The starting design is a 63-residue helical minibinder that sits with its second and third helices against a DUF6894 domain-containing protein from Methylobacterium. All structures and binding outcomes here are computer predictions, not measurements.

Target sequence: MIRKGADVPRYFFNVFDGRSSPDDVGSVLGGPDDARREGIRLAGAIIDEHAPVIALGSSWHLEVRDEGGALVTRLDLIVDAPAKAA

Starting design: MSEEQKRELDRLALIALREGMSKAGMRELLYDFIEENGGSEELFQKATTLFWLYYRRFKVAAQ

Predicted starting complex, target first:
Amino acid sequence: MIRKGADVPRYFFNVFDGRSSPDDVGSVLGGPDDARREGIRLAGAIIDEHAPVIALGSSWHLEVRDEGGALVTRLDLIVDAPAKAA
Amino acid sequence: MSEEQKRELDRLALIALREGMSKAGMRELLYDFIEENGGSEELFQKATTLFWLYYRRFKVAAQ
Repeated sequence: MIRKGADVPRYFFNVFDGRSSPDDVGSVLGGPDDARREGIRLAGAIIDEHAPVIALGSSWHLEVRDEGGALVTRLDLIVDAPAKAA
Repeated sequence: MSEEQKRELDRLALIALREGMSKAGMRELLYDFIEENGGSEELFQKATTLFWLYYRRFKVAAQ
């Protein structure tokens, strides 16, 4: 819980929503758990903002990667249409 | 989005953080930007994604 100083890795939060939104700057965080939580926070903000206009069948994803390119987490938003209504 | 539009969004995200804006205030700022720049659904999606990316980046850096 206590944030420790220096020598922590940088994490990149790349959003894929039909257009490139790469995070070329990144954020210094305390480790992969902090990076995953930050990715969730970012995804939540985007979902909340998109709610009025997201169409059924829409999808996007967010990748959290470290400086070495290793995937820390991937979050997918999928808004499925009900298939059985037909 | 033009590079100029992205720089303006970046500035708006920093202002939102530094002013301690409420969620509603930040939405108003963001939606005003979207309207001023054409108000298309495509712009709405891109601008909202970038605004929150920039805002979260600043917020983490401020910790």

On binder helix 2, K23 and R27 form salt bridges with target D48, while R27, L30 and Y31 meet target E49. Helix 3 supplies the rest of the interface. Its F44, Q45, T48 and W52 gather around target E49 and H50, and farther along, R56 pairs with target E38, R57 pairs with target D23, and V60 rests against a target loop.

## Mutant 1: E42→W

Binder E42, early in helix 3, lies against target R19 and forms a salt bridge with it. In the model, E42→W probably makes no difference to binding. The tryptophan finds no lasting contact with the target, which suggests that the lost salt bridge contributes little. The starting design remains the working design.

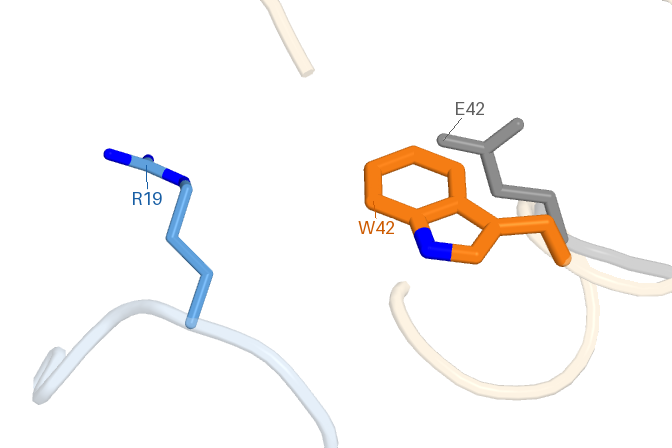
E42→W beside target R19, with the old side chain in gray, the new one in orange and the target residue in blue. Dashes in these pictures mark polar contacts in a single prediction; the text counts only contacts that most of the models share.

## Mutant 2: R57→Y

Binder R57, late in helix 3, forms a salt bridge with target D23 and rests on V25 in the same loop. For binding to the target, R57→Y is predicted to be strongly detrimental. The mutant cannot be placed reliably, so its contacts are unknown. Loss of the positive charge facing D23 is a plausible cause, and R57 stays.

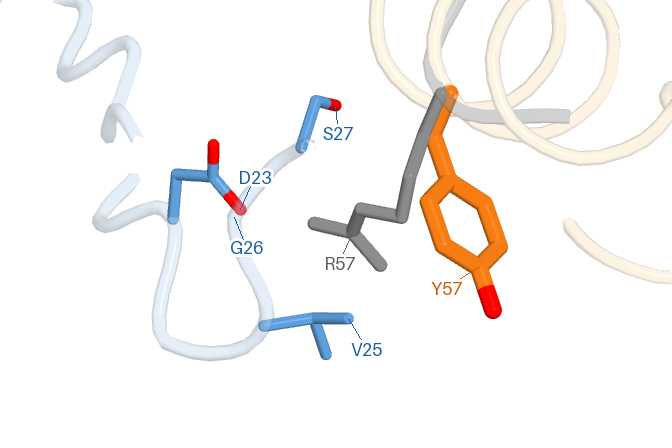
R57→Y, overlaid on the working design's pose, with target D23, V25, G26 and S27.

## Mutant 3: Q45→L

Binder Q45, in helix 3, meets target H50 through a backbone hydrogen bond. Incorporating Q45→L is expected to boost affinity. Leucine keeps that bond and adds packing against target H50 and V53, probably because a nonpolar side chain covers the ring and the valine better than an amide does. L45 enters the working design.

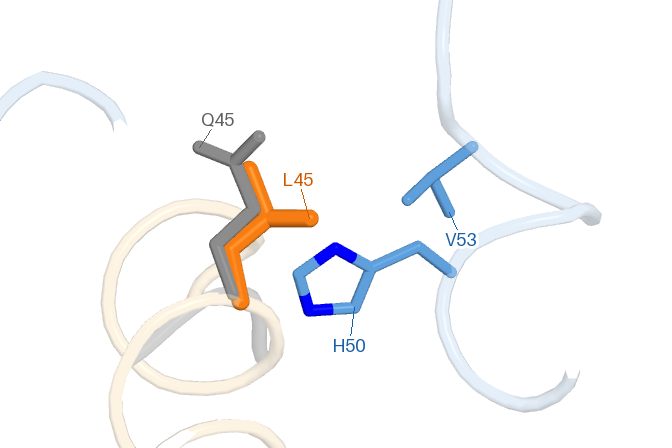
Q45→L with target H50 and V53.

## Mutant 4: W52→N

Binder W52, midway along helix 3, lies across A45 and E49 of the target helix and hydrogen bonds to E49. The W52→N mutant is predicted to bind the target worse. Asparagine reaches only A45, and target E49 also loses its packing with binder R27 and Y31 and its hydrogen bond to Y31. The large ring appears to organize this cluster, and W52 is retained.

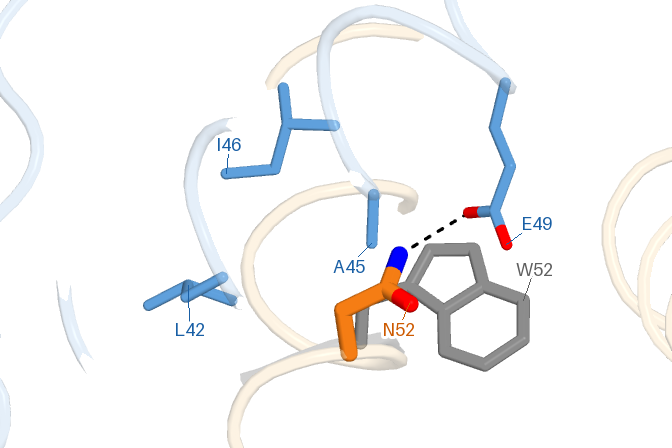
W52→N with target L42, A45, I46 and E49.

## Mutant 5: W52→Y

Tyrosine now replaces the same tryptophan, which covers target A45 and E49. Judged against the working design, the W52→Y mutant's modelled hold on the target is neither firmer nor looser. Tyrosine covers both residues but makes no hydrogen bond to E49. Binder Y31 also parts from E49, and binder T49 loses its bond to target D17. Aromatic packing therefore seems to matter more here than these bonds. With no gain, W52 stays.

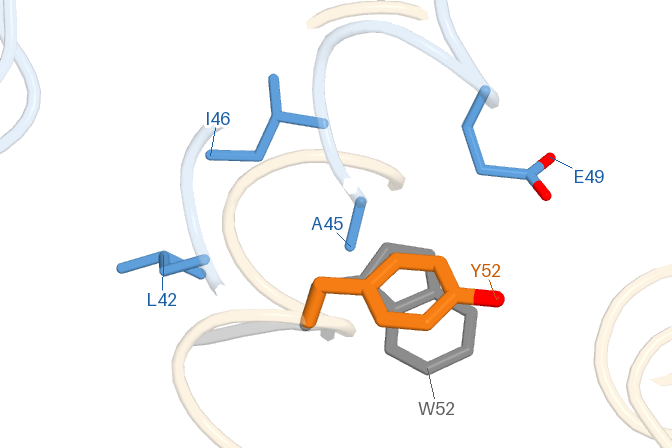
W52→Y with target L42, A45, I46 and E49.

## Mutant 6: R56→P

Binder R56, in helix 3, forms a salt bridge with target E38 and lies along target L42 and R41, despite the latter's like charge. The predicted effect of R56→P is that binding gets weaker. Proline only grazes E38. Binder Y54 and R57 gain contacts with target V25 and S27, respectively, but the salt bridges to target D48 and the hydrogen bond to target D17 disappear. Proline removes a charge pair and may also distort the helix, so either could be responsible. R56 is kept.

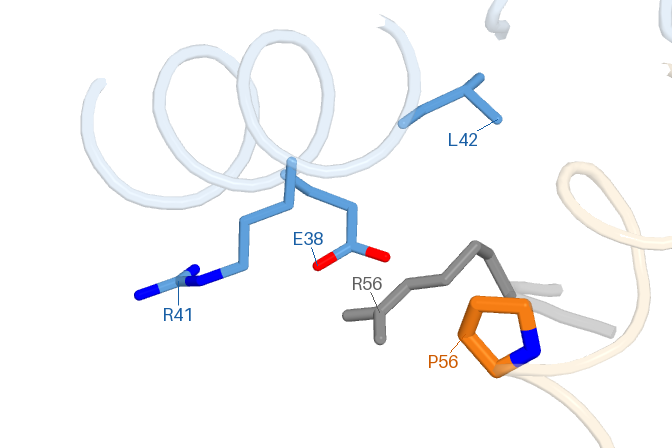
R56→P with target E38, R41 and L42.

## Mutant 7: E41→Q

In the working design, binder E41 sits early in helix 3, against target V53. By the computed result, E41→Q probably leaves binding unchanged. Glutamine, similar in length but uncharged, still brushes V53, suggesting that charge matters little beside this nonpolar residue. The substitution is not adopted.

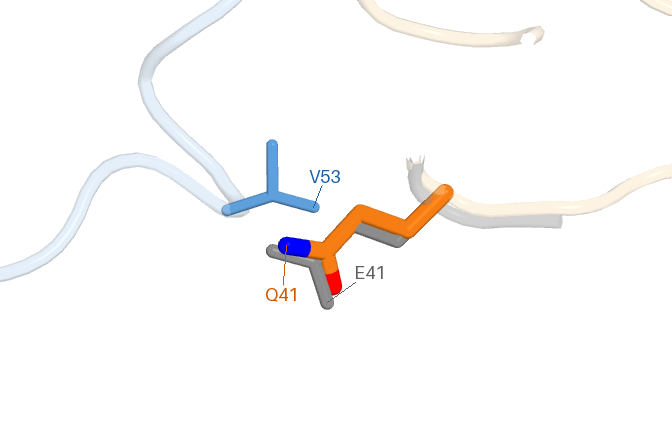
E41→Q with target V53.

## Mutant 8: L17→V

Binder L17 belongs to helix 1 and has no persistent contact with the target. For predicted binding, L17→V is beneficial. The smaller valine has no such contact either, so the interface contacts do not explain the gain, although an indirect effect on the binder's own packing is possible. V17 is carried forward alongside L45.

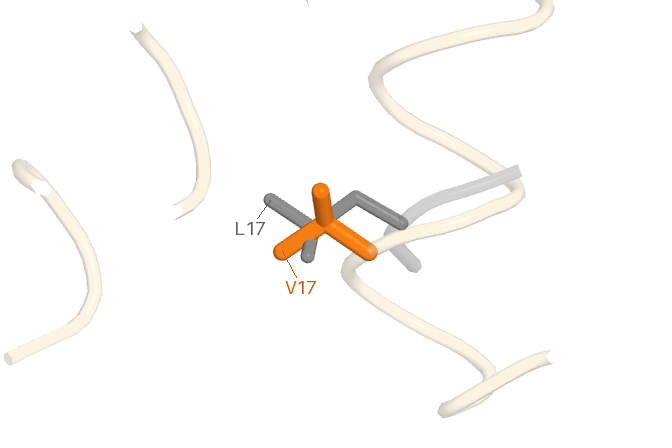
L17→V, with no target residue near enough to be drawn.

## Mutant 9: R57→F

Phenylalanine replaces the binder arginine that pairs with target D23 and leans on target V25. Incorporating R57→F is expected to reduce affinity sharply. As with tyrosine, no trustworthy bound arrangement emerges. An uncharged aromatic ring seems a poor partner for the aspartate in this loop, and R57 remains.

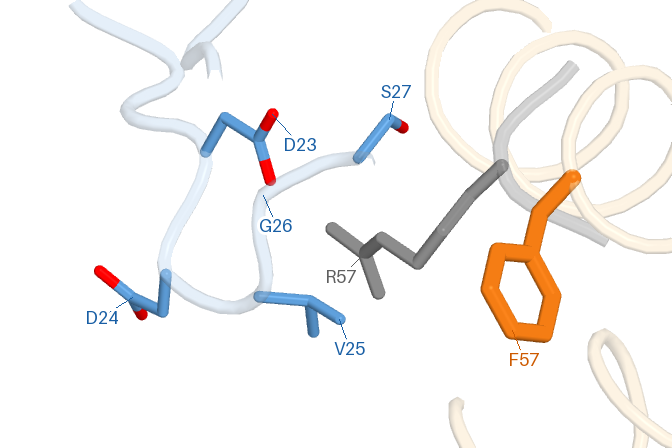
R57→F with the target loop from D23 to S27.

## Mutant 10: R57→N

Here a short, polar side chain takes the place of binder R57, opposite target D23 and V25. The R57→N mutant is predicted to bind the target far worse. Asparagine hydrogen bonds to target D23 and S27, but the salt bridge and the V25 packing are gone, and binder V60 loses touch with target E38. Neutral hydrogen bonds apparently cannot replace arginine's charge and reach. The working design is unchanged.

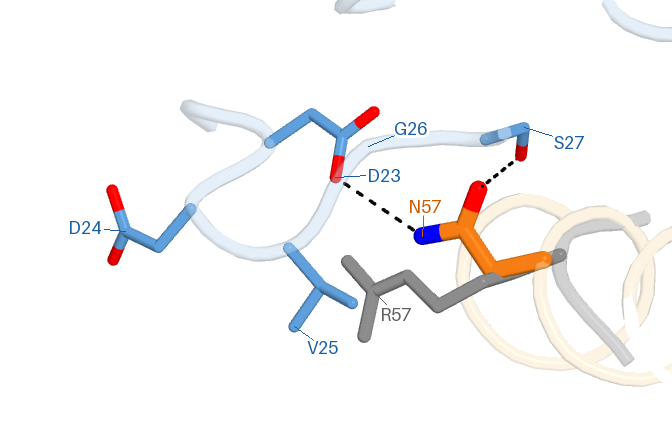
R57→N with target residues D23 through S27.

## Mutant 11: V60→N

Binder V60, near the end of helix 3, nestles among target S27, L29 and E38. Compared with the working design, the V60→N mutant has a looser predicted hold on the target. Asparagine keeps S27 and hydrogen bonds to E38 but gives up L29. Binder L53 and R56 also lose packing against target D23 and R41, respectively. The nonpolar contact is probably worth more than the new bond, and V60 stays.

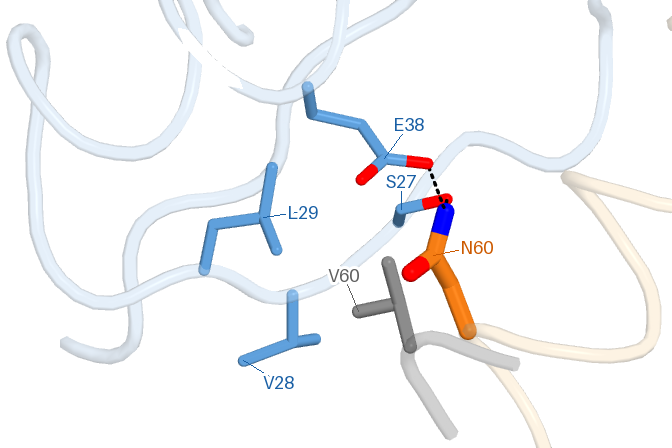
V60→N with target S27, V28, L29 and E38.

## Mutant 12: R57→K

This substitution preserves the positive charge of binder R57, which engages target D23 and V25. The computed effect of R57→K is weaker binding. Lysine retains both the salt bridge and the packing, so the contacts alone do not explain the decline. It is smaller than with the neutral replacements, suggesting that charge matters and that arginine's longer reach or broad guanidinium group adds something further. R57 is retained.

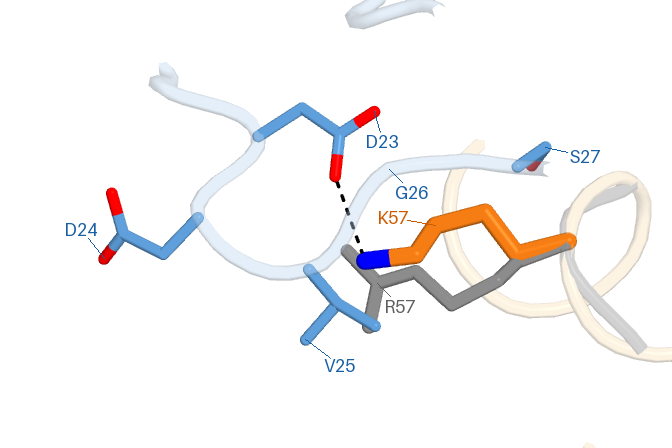
R57→K with the target loop from D23 to S27.

## Mutant 13: K46→E

Binder K46, in helix 3, hydrogen bonds to target S20 and S21 in the starting design, but in the working design it only skims target R19. According to the model, K46→E probably improves binding. Glutamate settles against R19. Binder F44 and T49 gain packing with target E49 and I46, respectively, while binder L53 leaves target D23. Reversing the charge beside an arginine plausibly helps, although no salt bridge appears. E46 joins the working design.

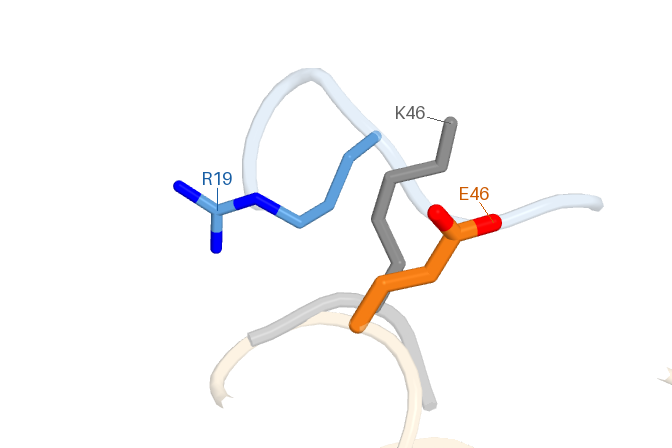
K46→E with target R19.

## Mutant 14: V60→F

Binder V60 now touches target L29 and E38. For binding to the target, V60→F is modelled as highly detrimental. Phenylalanine contacts both residues plus target S27, and its backbone hydrogen bonds to that of target V28, yet binder T49 loses target I46. The bulky ring may shift helix 3, though the local contacts do not account for so large a decline. V60 is kept.

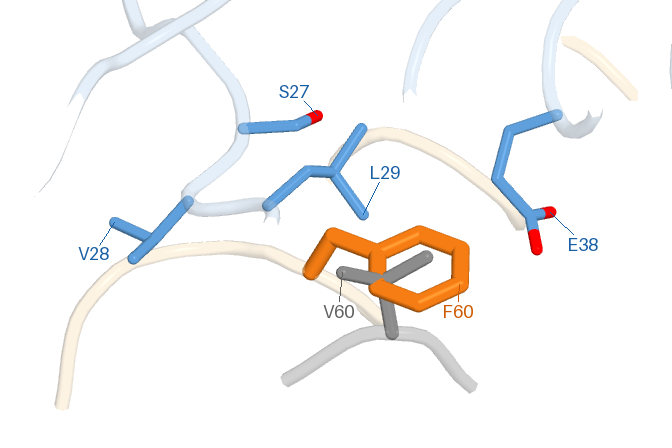
V60→F with target S27, V28, L29 and E38.

## Mutant 15: W52→K

Lysine replaces binder W52, whose ring spans target A45 and E49 and donates a hydrogen bond to the latter. Incorporating W52→K is predicted to lower affinity greatly. Lysine touches target A45, I46 and E49 and forms a salt bridge with E49. However, binder R27 and F44 lose their packing against E49, and binder L53 loses target L42. Together with the asparagine and tyrosine results, this points to a need for an aromatic ring. W52 remains.

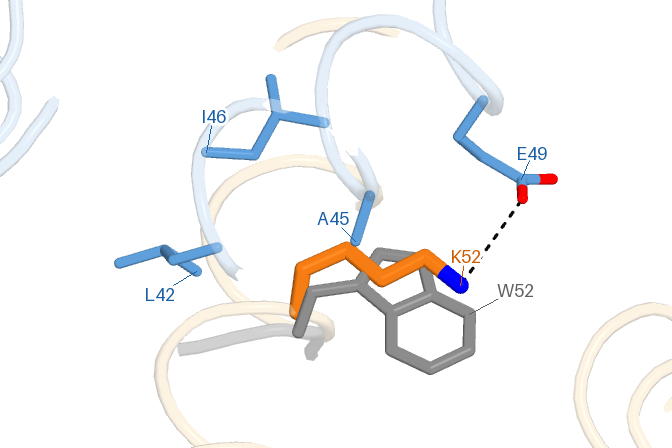
W52→K with target L42, A45, I46 and E49.

## Mutant 16: E41→D

Binder E41 makes only glancing contact with target V53 at this stage. The E41→D mutant is expected to bind the target less well. Aspartate packs against V53, but binder T49 separates from target I46. Since glutamine is tolerated, the shorter chain or aspartate's lower helix propensity is a likelier cause than charge. E41 stays.

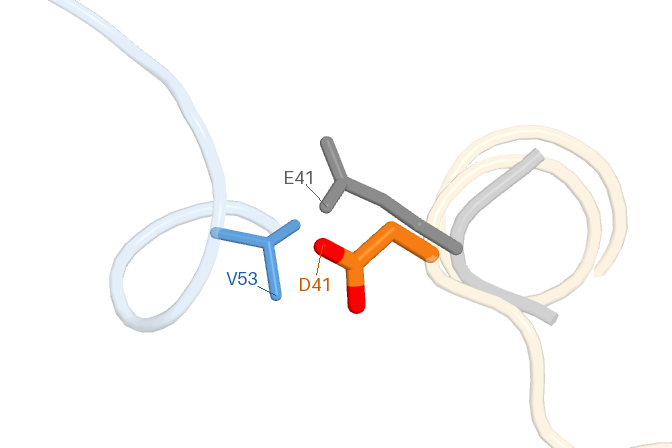
E41→D with target V53.

## Mutant 17: L53→K

Binder L53, in helix 3, rests against target L42. Relative to the working design, the L53→K mutant's predicted hold on the target is firmer. Lysine keeps L42, reaches V15 on a target strand and hydrogen bonds to the backbone of target S21. Its hydrocarbon stem seems to stand in for leucine while its amine finds a polar partner. K53 is carried forward.

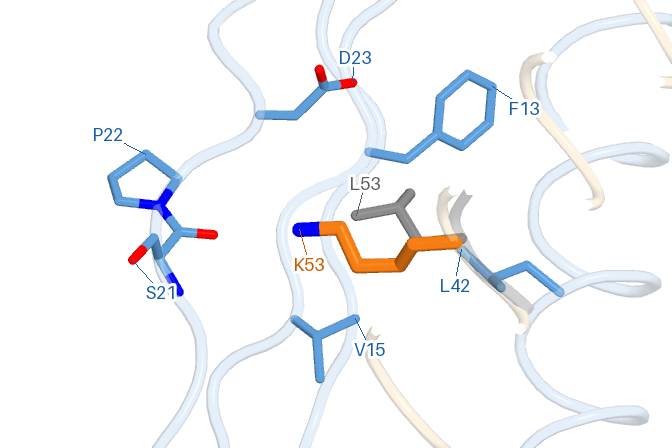
L53→K with target F13, V15, S21, P22, D23 and L42.

## Mutant 18: T49→W

Binder T49, in helix 3, now fits against target V15 and I46 and hydrogen bonds to target H50. The expected effect of T49→W is that binding gets much weaker. Tryptophan spreads over target F13, N14, V15, L42 and I46, but the H50 bond is lost. So are the hydrogen bonds from binder W52 to target E49 and from binder K53 to target S21, along with binder R56's packing against L42. The ring probably crowds a site suited to a small residue, and T49 is retained.

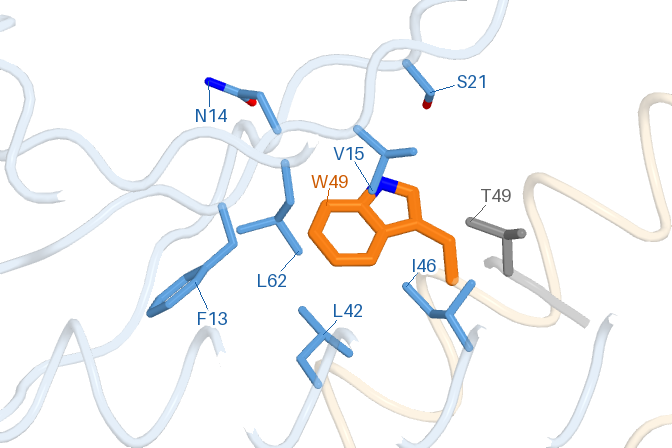
T49→W with target F13, N14, V15, S21, L42, I46 and L62.

## The final design

The best design overall carries L17→V + Q45→L + K46→E + L53→K. It is predicted to bind far better than the starting design, and its interface is modelled with confidence.

Final sequence: MSEEQKRELDRLALIAVREGMSKAGMRELLYDFIEENGGSEELFLEATTLFWKYYRRFKVAAQ

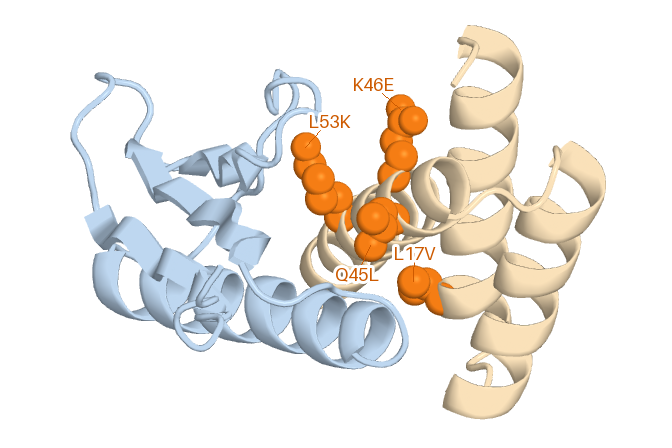
The whole final complex, with the target in pale blue, the binder in pale orange and side chains that differ from the start as orange spheres.

## What the target favors

The predictions favor a binder that lays one helix across the target helix from E38 to H50 and the neighboring loops, supported by K23, R27 and Y31 around target D48 and E49. The clearest preferences on the binder are arginine at 57, facing target D23, and tryptophan or tyrosine at 52, over target A45 and E49. Compact side chains suit binder positions 49 and 60, namely threonine and valine, and arginine at 56 supplies a partner for target E38.

Predicted binding also benefits from leucine at 45 against target H50 and V53, glutamate at 46 beside target R19, and lysine at 53 reaching the target S21 backbone. Valine at binder position 17 helps for reasons the contacts do not reveal. At the edge of the interface, position 42 tolerates losing its salt bridge, and position 41 accepts glutamine.

The predictions argue against neutral residues or even lysine at 57, asparagine or lysine at 52, proline at 56, aspartate at 41, a polar amide at 60, and large rings at 49 or 60. Several of these add local contacts while neighboring ones are lost, so the favored side chains are those that fit their site and leave the main interactions around it intact.